# Side-chain swaps in a minibinder against a DUF4186 protein

The target was a DUF4186 domain-containing protein from Pseudomonadota.

Target sequence: MTRLPAREVNVKPTEQCWQRLQTSPFRARFRLNTHDAAYLHAKGLPQVLAHAREFIARRLAAAHPANDGKQTPMRGHPVFVAQHATATCCRGCLEKWHGIPRGVPLSPAQQAYSVEMIALWLQRRAPAAPAPAPAPAAPQQLELLPPGGRER

Starting binder: GKEEVEMALDFADEFPDNTILYFLLYDEKGKKLLDKKLSAKEARKFIEEEAKKGDILIELNPSAN

A model of the two together, with the target as the first chain:
Amino acid sequence: MTRLPAREVNVKPTEQCWQRLQTSPFRARFRLNTHDAAYLHAKGLPQVLAHAREFIARRLAAAHPANDGKQTPMRGHPVFVAQHATATCCRGCLEKWHGIPRGVPLSPAQQAYSVEMIALWLQRRAPAAPAPAPAPAAPQQLELLPPGGRER
Amino acid sequence: GKEEVEMALDFADEFPDNTILYFLLYDEKGKKLLDKKLSAKEARKFIEEEAKKGDILIELNPSAN
């Protein structure tokens, strides 16, 4: 496998961007809800990343994606949440945060980089494990949600 | 809600004023408030004005492209 260009080899690009993303109020707000966390644990990270590769290829890789302005939903899959959190959600965000130019198809390396960002966020932000205890007679009154963790 | 308004403004703040953004915004009753491209400056103004009306966003789907 070919190594990254020399300027990128000195520091892992995904880790550099991870650090920058933590300073963004918008990007720092994202969390997996209980449904998305359960889905991730039930499917396992390898399968969820296979979904991520498909979403990146289908929704973002074209030079001019067909669903301009609606490239990544805000909910419905843990990968979508990760995409918004890592700025891999639309071509303008990919350009601003990752230096990946609009108007040119994503290369296989750029697609792999995007999936790597998604994987990093899922690994670092997924809850360690769901609570398996049986629910008592009114389980729907409260779900486990983090407090609003973003400064506003 | 208030958090969704803050998210929308934080997204717009990531880009220069003249960047064209897309916002899909709904109020708490499901009425579509915004479904089009605007500059970041125009979007910020629209979102701030809607927040004053008390009809708080229930869905946000922003993008920059």

All structures and binding outcomes described here were computed predictions, and none was measured experimentally.

## Step 1: F11Y and N65Q

With F11Y and N65Q, the binder was predicted to bind far more weakly than the starting design, which remained the current lead. In the first helix, F11 had rested against target F26 and C93, while the terminal N65 had hydrogen-bonded to target D68. The variant could not be placed reliably, so the effects of the added hydroxyl and the longer amide were unresolved.

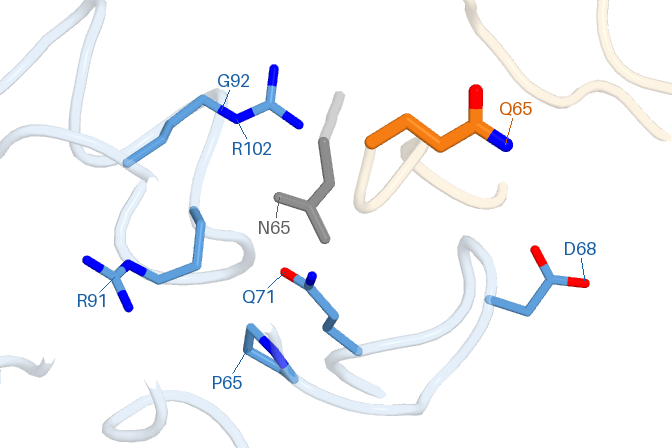
Binder N65Q near target D68, Q71 and R102, with the old side chain gray, the new one orange and target residues blue. Throughout, dashed lines are the polar contacts of just the one model drawn; the text follows the consensus of the predictions, so the two can differ.

## Step 2: Y22F

Y22F, in the first strand, scored below the current lead and was dropped. Phenylalanine lay against target G69 and K70 just as tyrosine had, so the contacts did not explain the loss. The hydroxyl may have suited the polar surroundings of this target loop.

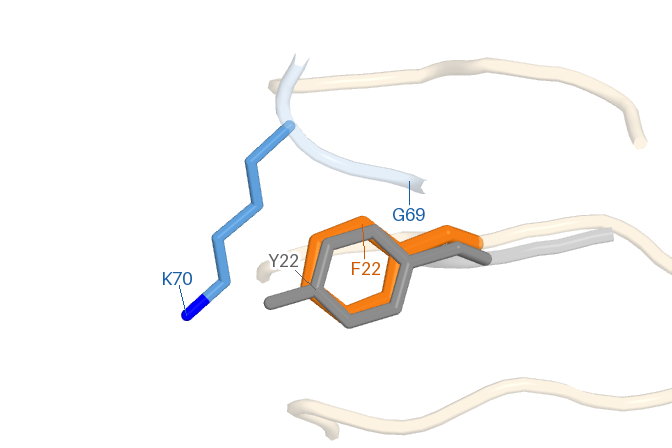
Binder Y22F beside target G69 and K70.

## Step 3: F11M and S63Q

Together, F11M and S63Q were expected to reduce affinity sharply, and neither was kept. S63, in the third strand, had touched target G69 and C90 and hydrogen-bonded to the G69 backbone. Glutamine may have been too long there, and methionine removed the ring that had met target F26 and C93, but no dependable complex emerged to test either idea.

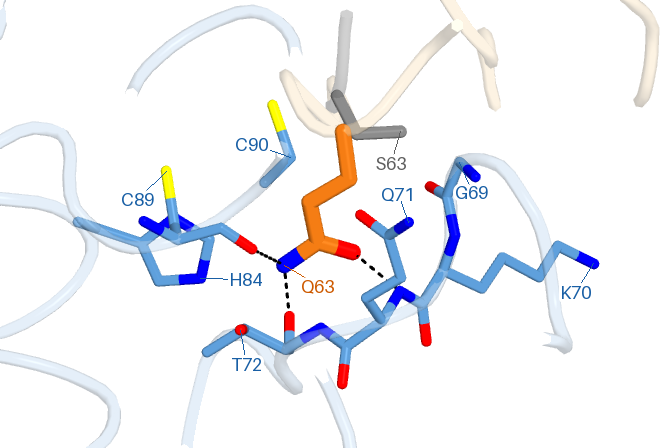
Binder S63Q among target G69, Q71 and C90.

## Step 4: T19E and E59F

The design carrying T19E and E59F was predicted to bind more tightly and became the current lead. Loop residue T19 had made no lasting target contact, whereas glutamate formed a salt bridge with target R102. In the third strand, E59F traded a salt bridge with target R75 for nonpolar contact with target F26. Binder N61 also gained a hydrogen bond to the backbone of target M74, and binder P62 reached target H84. Either swap could have supplied the benefit.

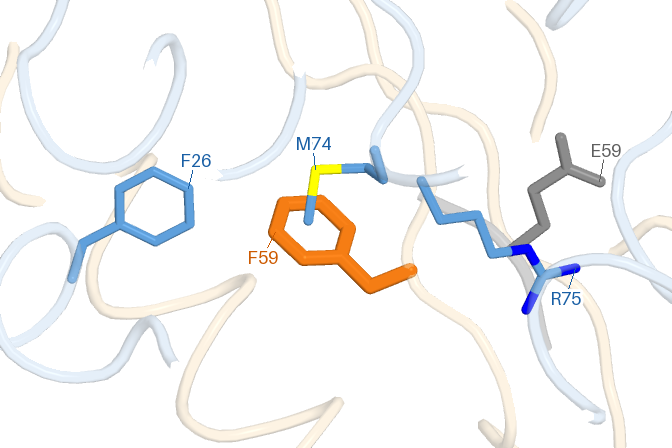
Binder E59F with target F26, M74 and R75.

## Step 5: F15I, E19A, L60M and A64H

Combining F15I, E19A, L60M and A64H gave a design that scored far below the current lead. It had no reliable placement and was set aside. Binder F15 had leaned on target K96, E19 had paired with target R102, and L60 had touched target L145. Binder A64 had shared a backbone hydrogen bond with target G92, a close approach that histidine might have obstructed.

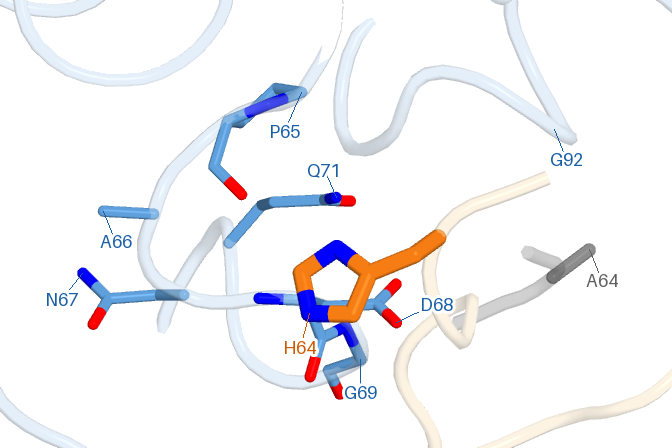
Binder A64H, overlaid on the earlier pose, near target D68, G69 and G92.

## Step 6: D10M, F11W, P62A and A64R

Much weaker binding was predicted for D10M, F11W, P62A and A64R, so the current lead stood. Methionine could not reproduce the salt bridge from binder D10 to target R29, and alanine offered less surface where P62 had met target F26, M74 and H84. The other swaps added bulk at existing contacts. With the complex uncertain, no single swap could be blamed.

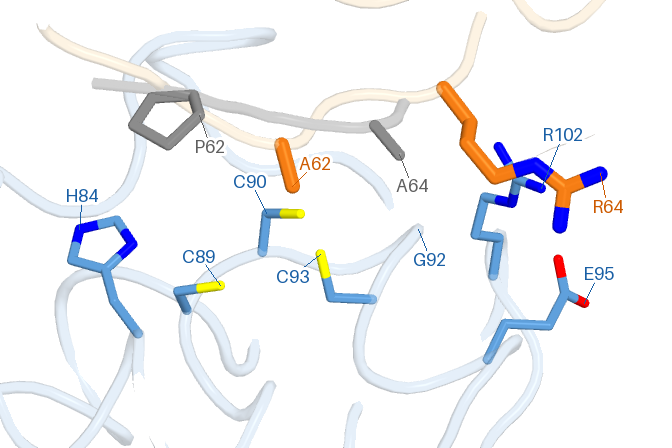
Binder A64R and P62A, overlaid on the earlier pose, near target H84, C90 and G92.

## Step 7: F11L, E14D, Y26M and L57F

The swaps F11L, E14D, Y26M and L57F scored far below the current lead and were discarded. Binder E14 had hydrogen-bonded to target S24 and W97 and formed a salt bridge with target R27, a network that the shorter aspartate might not span. Binder F11 lost its ring as well, while Y26 and L57 had lacked stable target contacts. No trustworthy pose was available to separate these effects.

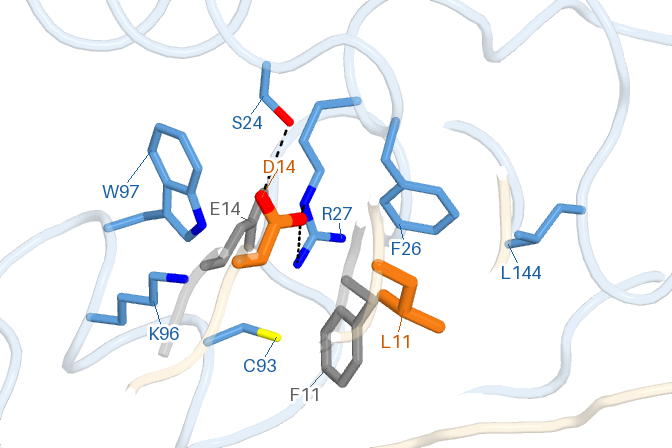
Binder E14D and F11L with target S24, F26, R27, C93 and W97.

## Step 8: E6T, D10W, F11L and N65H

A large drop in affinity was expected from E6T, D10W, F11L and N65H, which were not carried forward. Binder E6 and D10, a helical turn apart, had both formed salt bridges with target R29, and removing their charges plausibly loosened the helix. However, F11 also changed, as did the N65 side chain that had bonded to target D68, and the variant's position was uncertain.

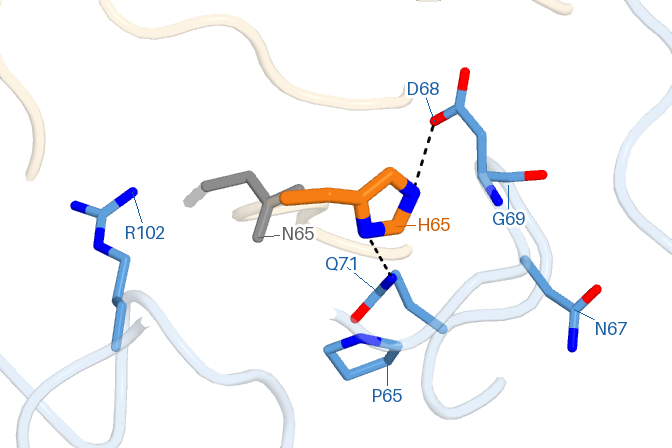
Binder N65H near target D68, G69 and R102.

## Step 9: F11W and K37I

With F11W and K37I, the binder was predicted to bind far more weakly, leaving the current lead in place. Tryptophan still met target F26 and C93, but isoleucine in the second strand lost the salt bridge from K37 to target D68. The binder shifted, and its N61 and S63 lost hydrogen bonds to the target backbone at M74 and G69. The larger ring may have displaced it, though the lost charge could also have contributed.

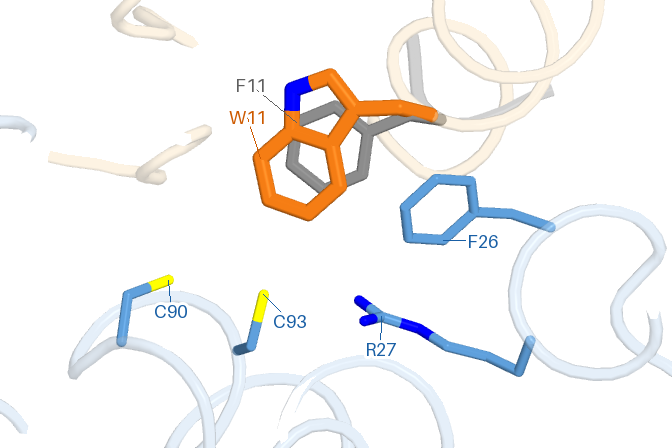
Binder F11W against target F26 and C93.

## Step 10: L24W and I58V

The pair L24W and I58V scored far below the current lead and was not retained. Tryptophan reached target K70, where L24 had made no persistent contact, but valine lost the contact of I58 with target L144. Binder P62 also parted from target F26 and M74. The new contact apparently did not compensate for the lost nonpolar packing.

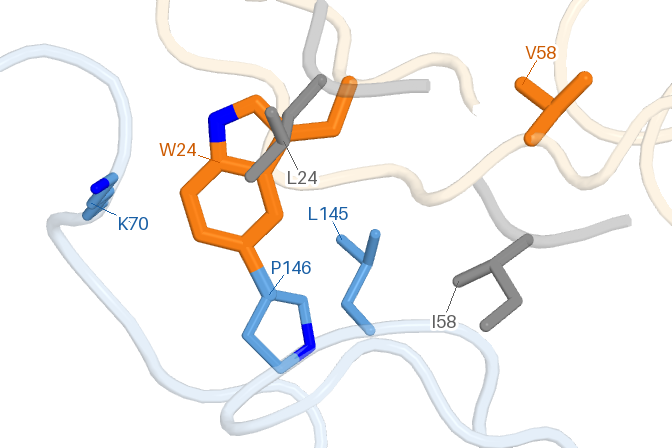
Binder I58V and L24W near target K70, L145 and P146, with the old binder overlaid on the new pose.

## Step 11: Y26R, K37A, L57E and P62E

Introducing Y26R, K37A, L57E and P62E was expected to reduce affinity greatly, and the current lead was unchanged. K37A removed the charge that had paired with target D68, while P62E put a carboxylate where proline had met target F26, M74 and H84. Burying that charge could have been costly, although no credible complex was obtained. Binder positions 26 and 57 had held no steady target contacts.

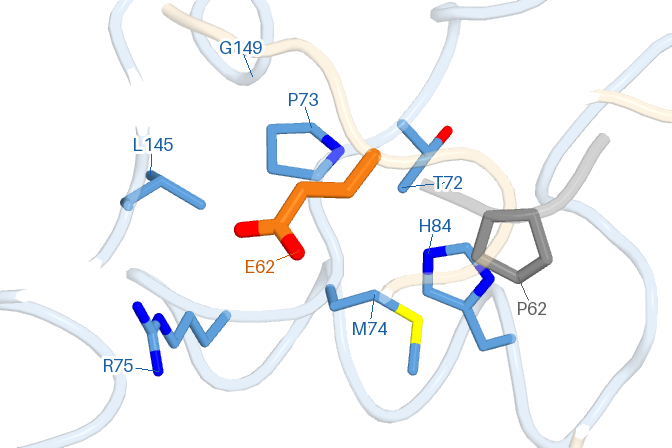
Binder P62E, overlaid on the earlier pose, near target M74, R75 and H84.

## Step 12: E19D

On its own, E19D scored below the current lead, so glutamate stayed. Aspartate kept the charge but lost the salt bridge with target R102, probably because it was one methylene shorter. A new salt bridge between binder D35 and target K70 did not make up the difference.

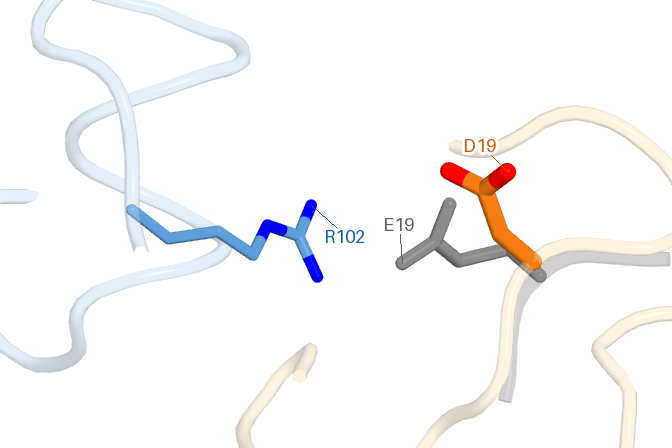
Binder E19D and target R102.

## Step 13: E6K, N61E, P62V and N65Q

Tighter binding was predicted for E6K, N61E, P62V and N65Q, and this design became the current lead. K6 brought a like charge close to target R29, but binder E3 took over the salt bridge. E61 lay against target M74 instead of hydrogen-bonding to its backbone, and V62 only grazed the patch that proline had covered. Q65 kept a backbone hydrogen bond with target R102 but lost the bond to target D68, and binder S63 lost its bond to target G69. These contacts did not readily explain the gain.

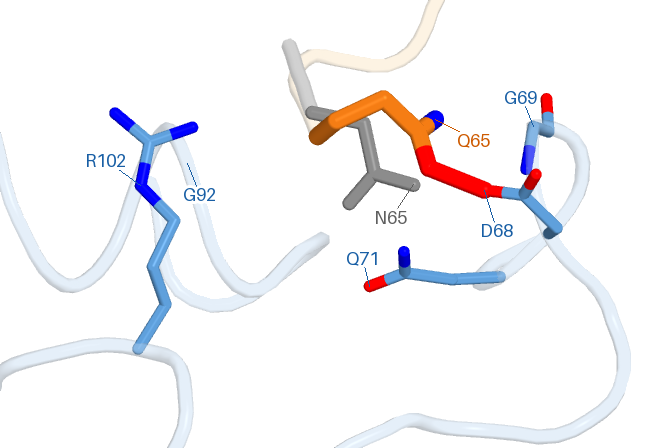
Binder N65Q with target D68, G69 and R102.

## Step 14: A12I

A12I, in the first helix, was expected to enhance affinity and was adopted into the current lead. Neither residue made a steady target contact, so the larger side chain may have acted through the binder's own packing. Binder L60 gained a backbone-to-backbone hydrogen bond with target M74, and E61 moved from target M74 to K70. Binder K37 exchanged its salt bridge with target D68 for contact with target G69.

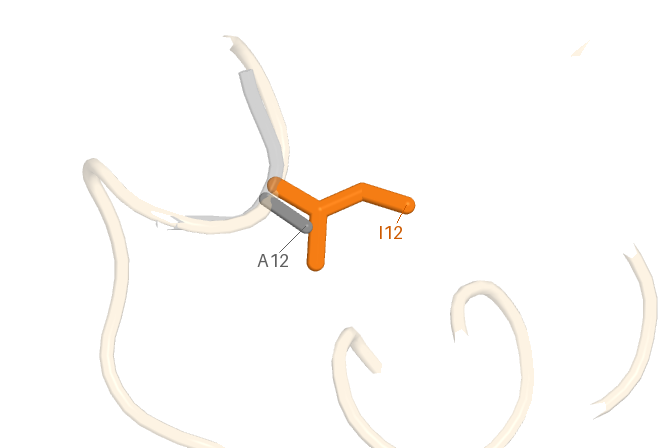
Binder A12I, with no target residue close enough to be drawn.

## Step 15: A64G

The single swap A64G was predicted to make binding much weaker, and alanine was kept. A64 had sat against target G92 and hydrogen-bonded to it through the backbone, whereas glycine only brushed that region. Binder E61 also lost its bond to the backbone of target T72, and V62 left target M74. Losing the methyl group probably both removed packing and made the strand's end more flexible.

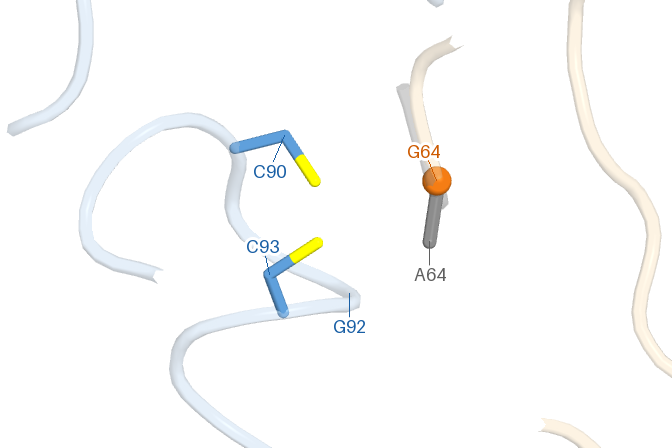
Binder A64G beside target C90, G92 and C93.

## Step 16: V62I

V62I scored about level with the current lead, which retained valine. Both branched side chains contacted target M74, suggesting room for an extra carbon. Binder E61 lost contact with target T72, and K37 with target G69, at no evident net cost.

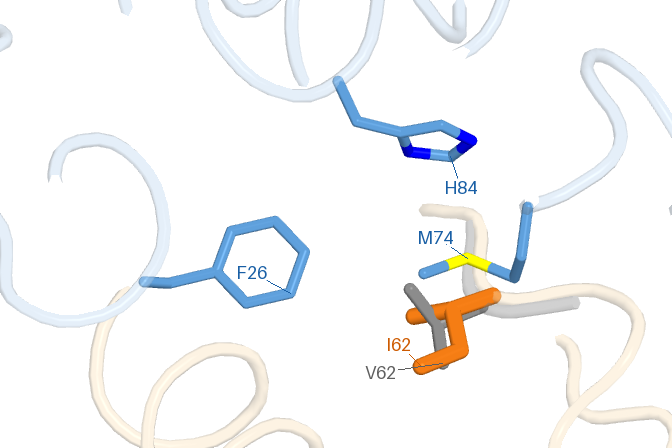
Binder V62I with target F26, M74 and H84.

## Step 17: D10V

A steep loss of affinity was predicted for D10V, and it was rejected. Aspartate had lain against target P25 and F26 while forming a salt bridge with target R29, and the variant could not be positioned with confidence. The missing charge was a likely cause, though valine's low helix propensity may also have mattered.

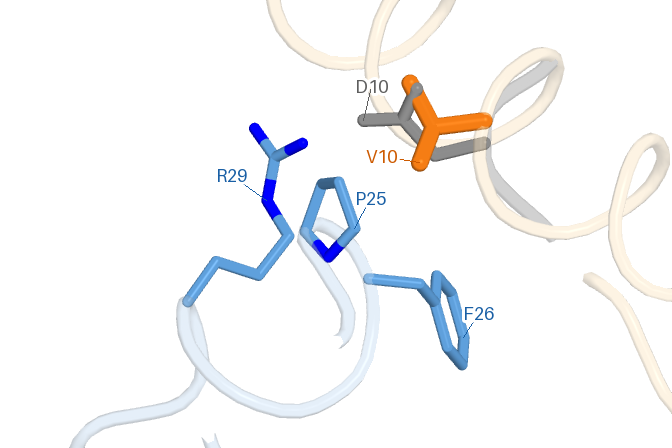
Binder D10V, overlaid on the earlier pose, near target P25, F26 and R29.

## Step 18: D27N, F59V, E61F and V62Y

The variant with D27N, F59V, E61F and V62Y scored far below the current lead and was not kept. F61 stayed against target K70 and T72 but lacked glutamate's hydrogen bonds to the backbone of target Q71 and T72. V59 lost the backbone hydrogen bond with target R75, Y62 left target M74, and binder L60 lost its backbone bond there. Binder position 27 made no stable target contact in either form, so disruption of the third strand seemed the likelier cause.

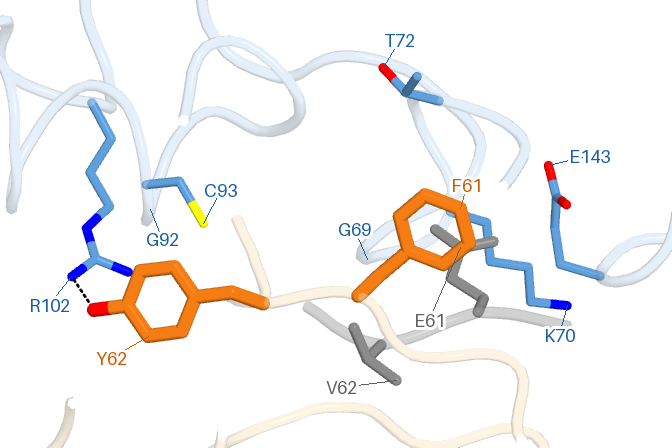
Binder E61F and V62Y near target G69, K70 and T72, with the old binder overlaid on the new pose.

## The resulting design

The best design came from step 14. It carried E6K, A12I, T19E, E59F, N61E, P62V and N65Q, and was predicted to bind far more tightly than the starting binder.

Final binder: GKEEVKMALDFIDEFPDNEILYFLLYDEKGKKLLDKKLSAKEARKFIEEEAKKGDILIFLEVSAQ

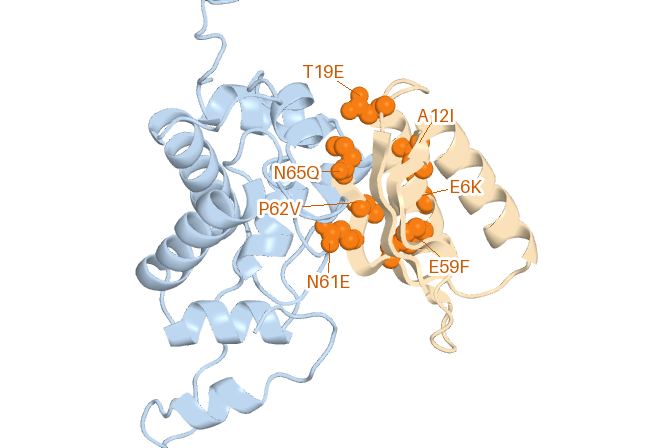
The whole final complex, with the target pale blue, the binder pale orange and side chains differing from the start as orange spheres.

## What the predictions favored

Along the binder's first helix, the predictions favored acidic residues around an aromatic contact: D10 against target R29, E14 against target S24, R27 and W97, and F11 against target F26 and C93. Of these, only D10 was tested alone. Every design that replaced F11 scored far lower, although each carried other swaps. Isoleucine was preferred over alanine at position 12, apparently for indirect reasons.

In the third strand, the favored design made backbone hydrogen bonds from F59, L60 and A64 to target R75, M74 and G92, respectively, while E61 and S63 bonded to the backbone of the target loop from G69 to T72. This arrangement appeared to suit polar side chains at binder positions 61 and 63, valine or isoleucine at 62, and alanine at 64. Elsewhere, position 19 favored an acid long enough to reach target R102, and position 22 favored tyrosine.

The clearest swaps to avoid were D10V and A64G, followed by E19D and Y22F. Bulky or charged replacements at binder positions 62 to 64 also accompanied large predicted losses, but only in combinations that left their individual effects uncertain.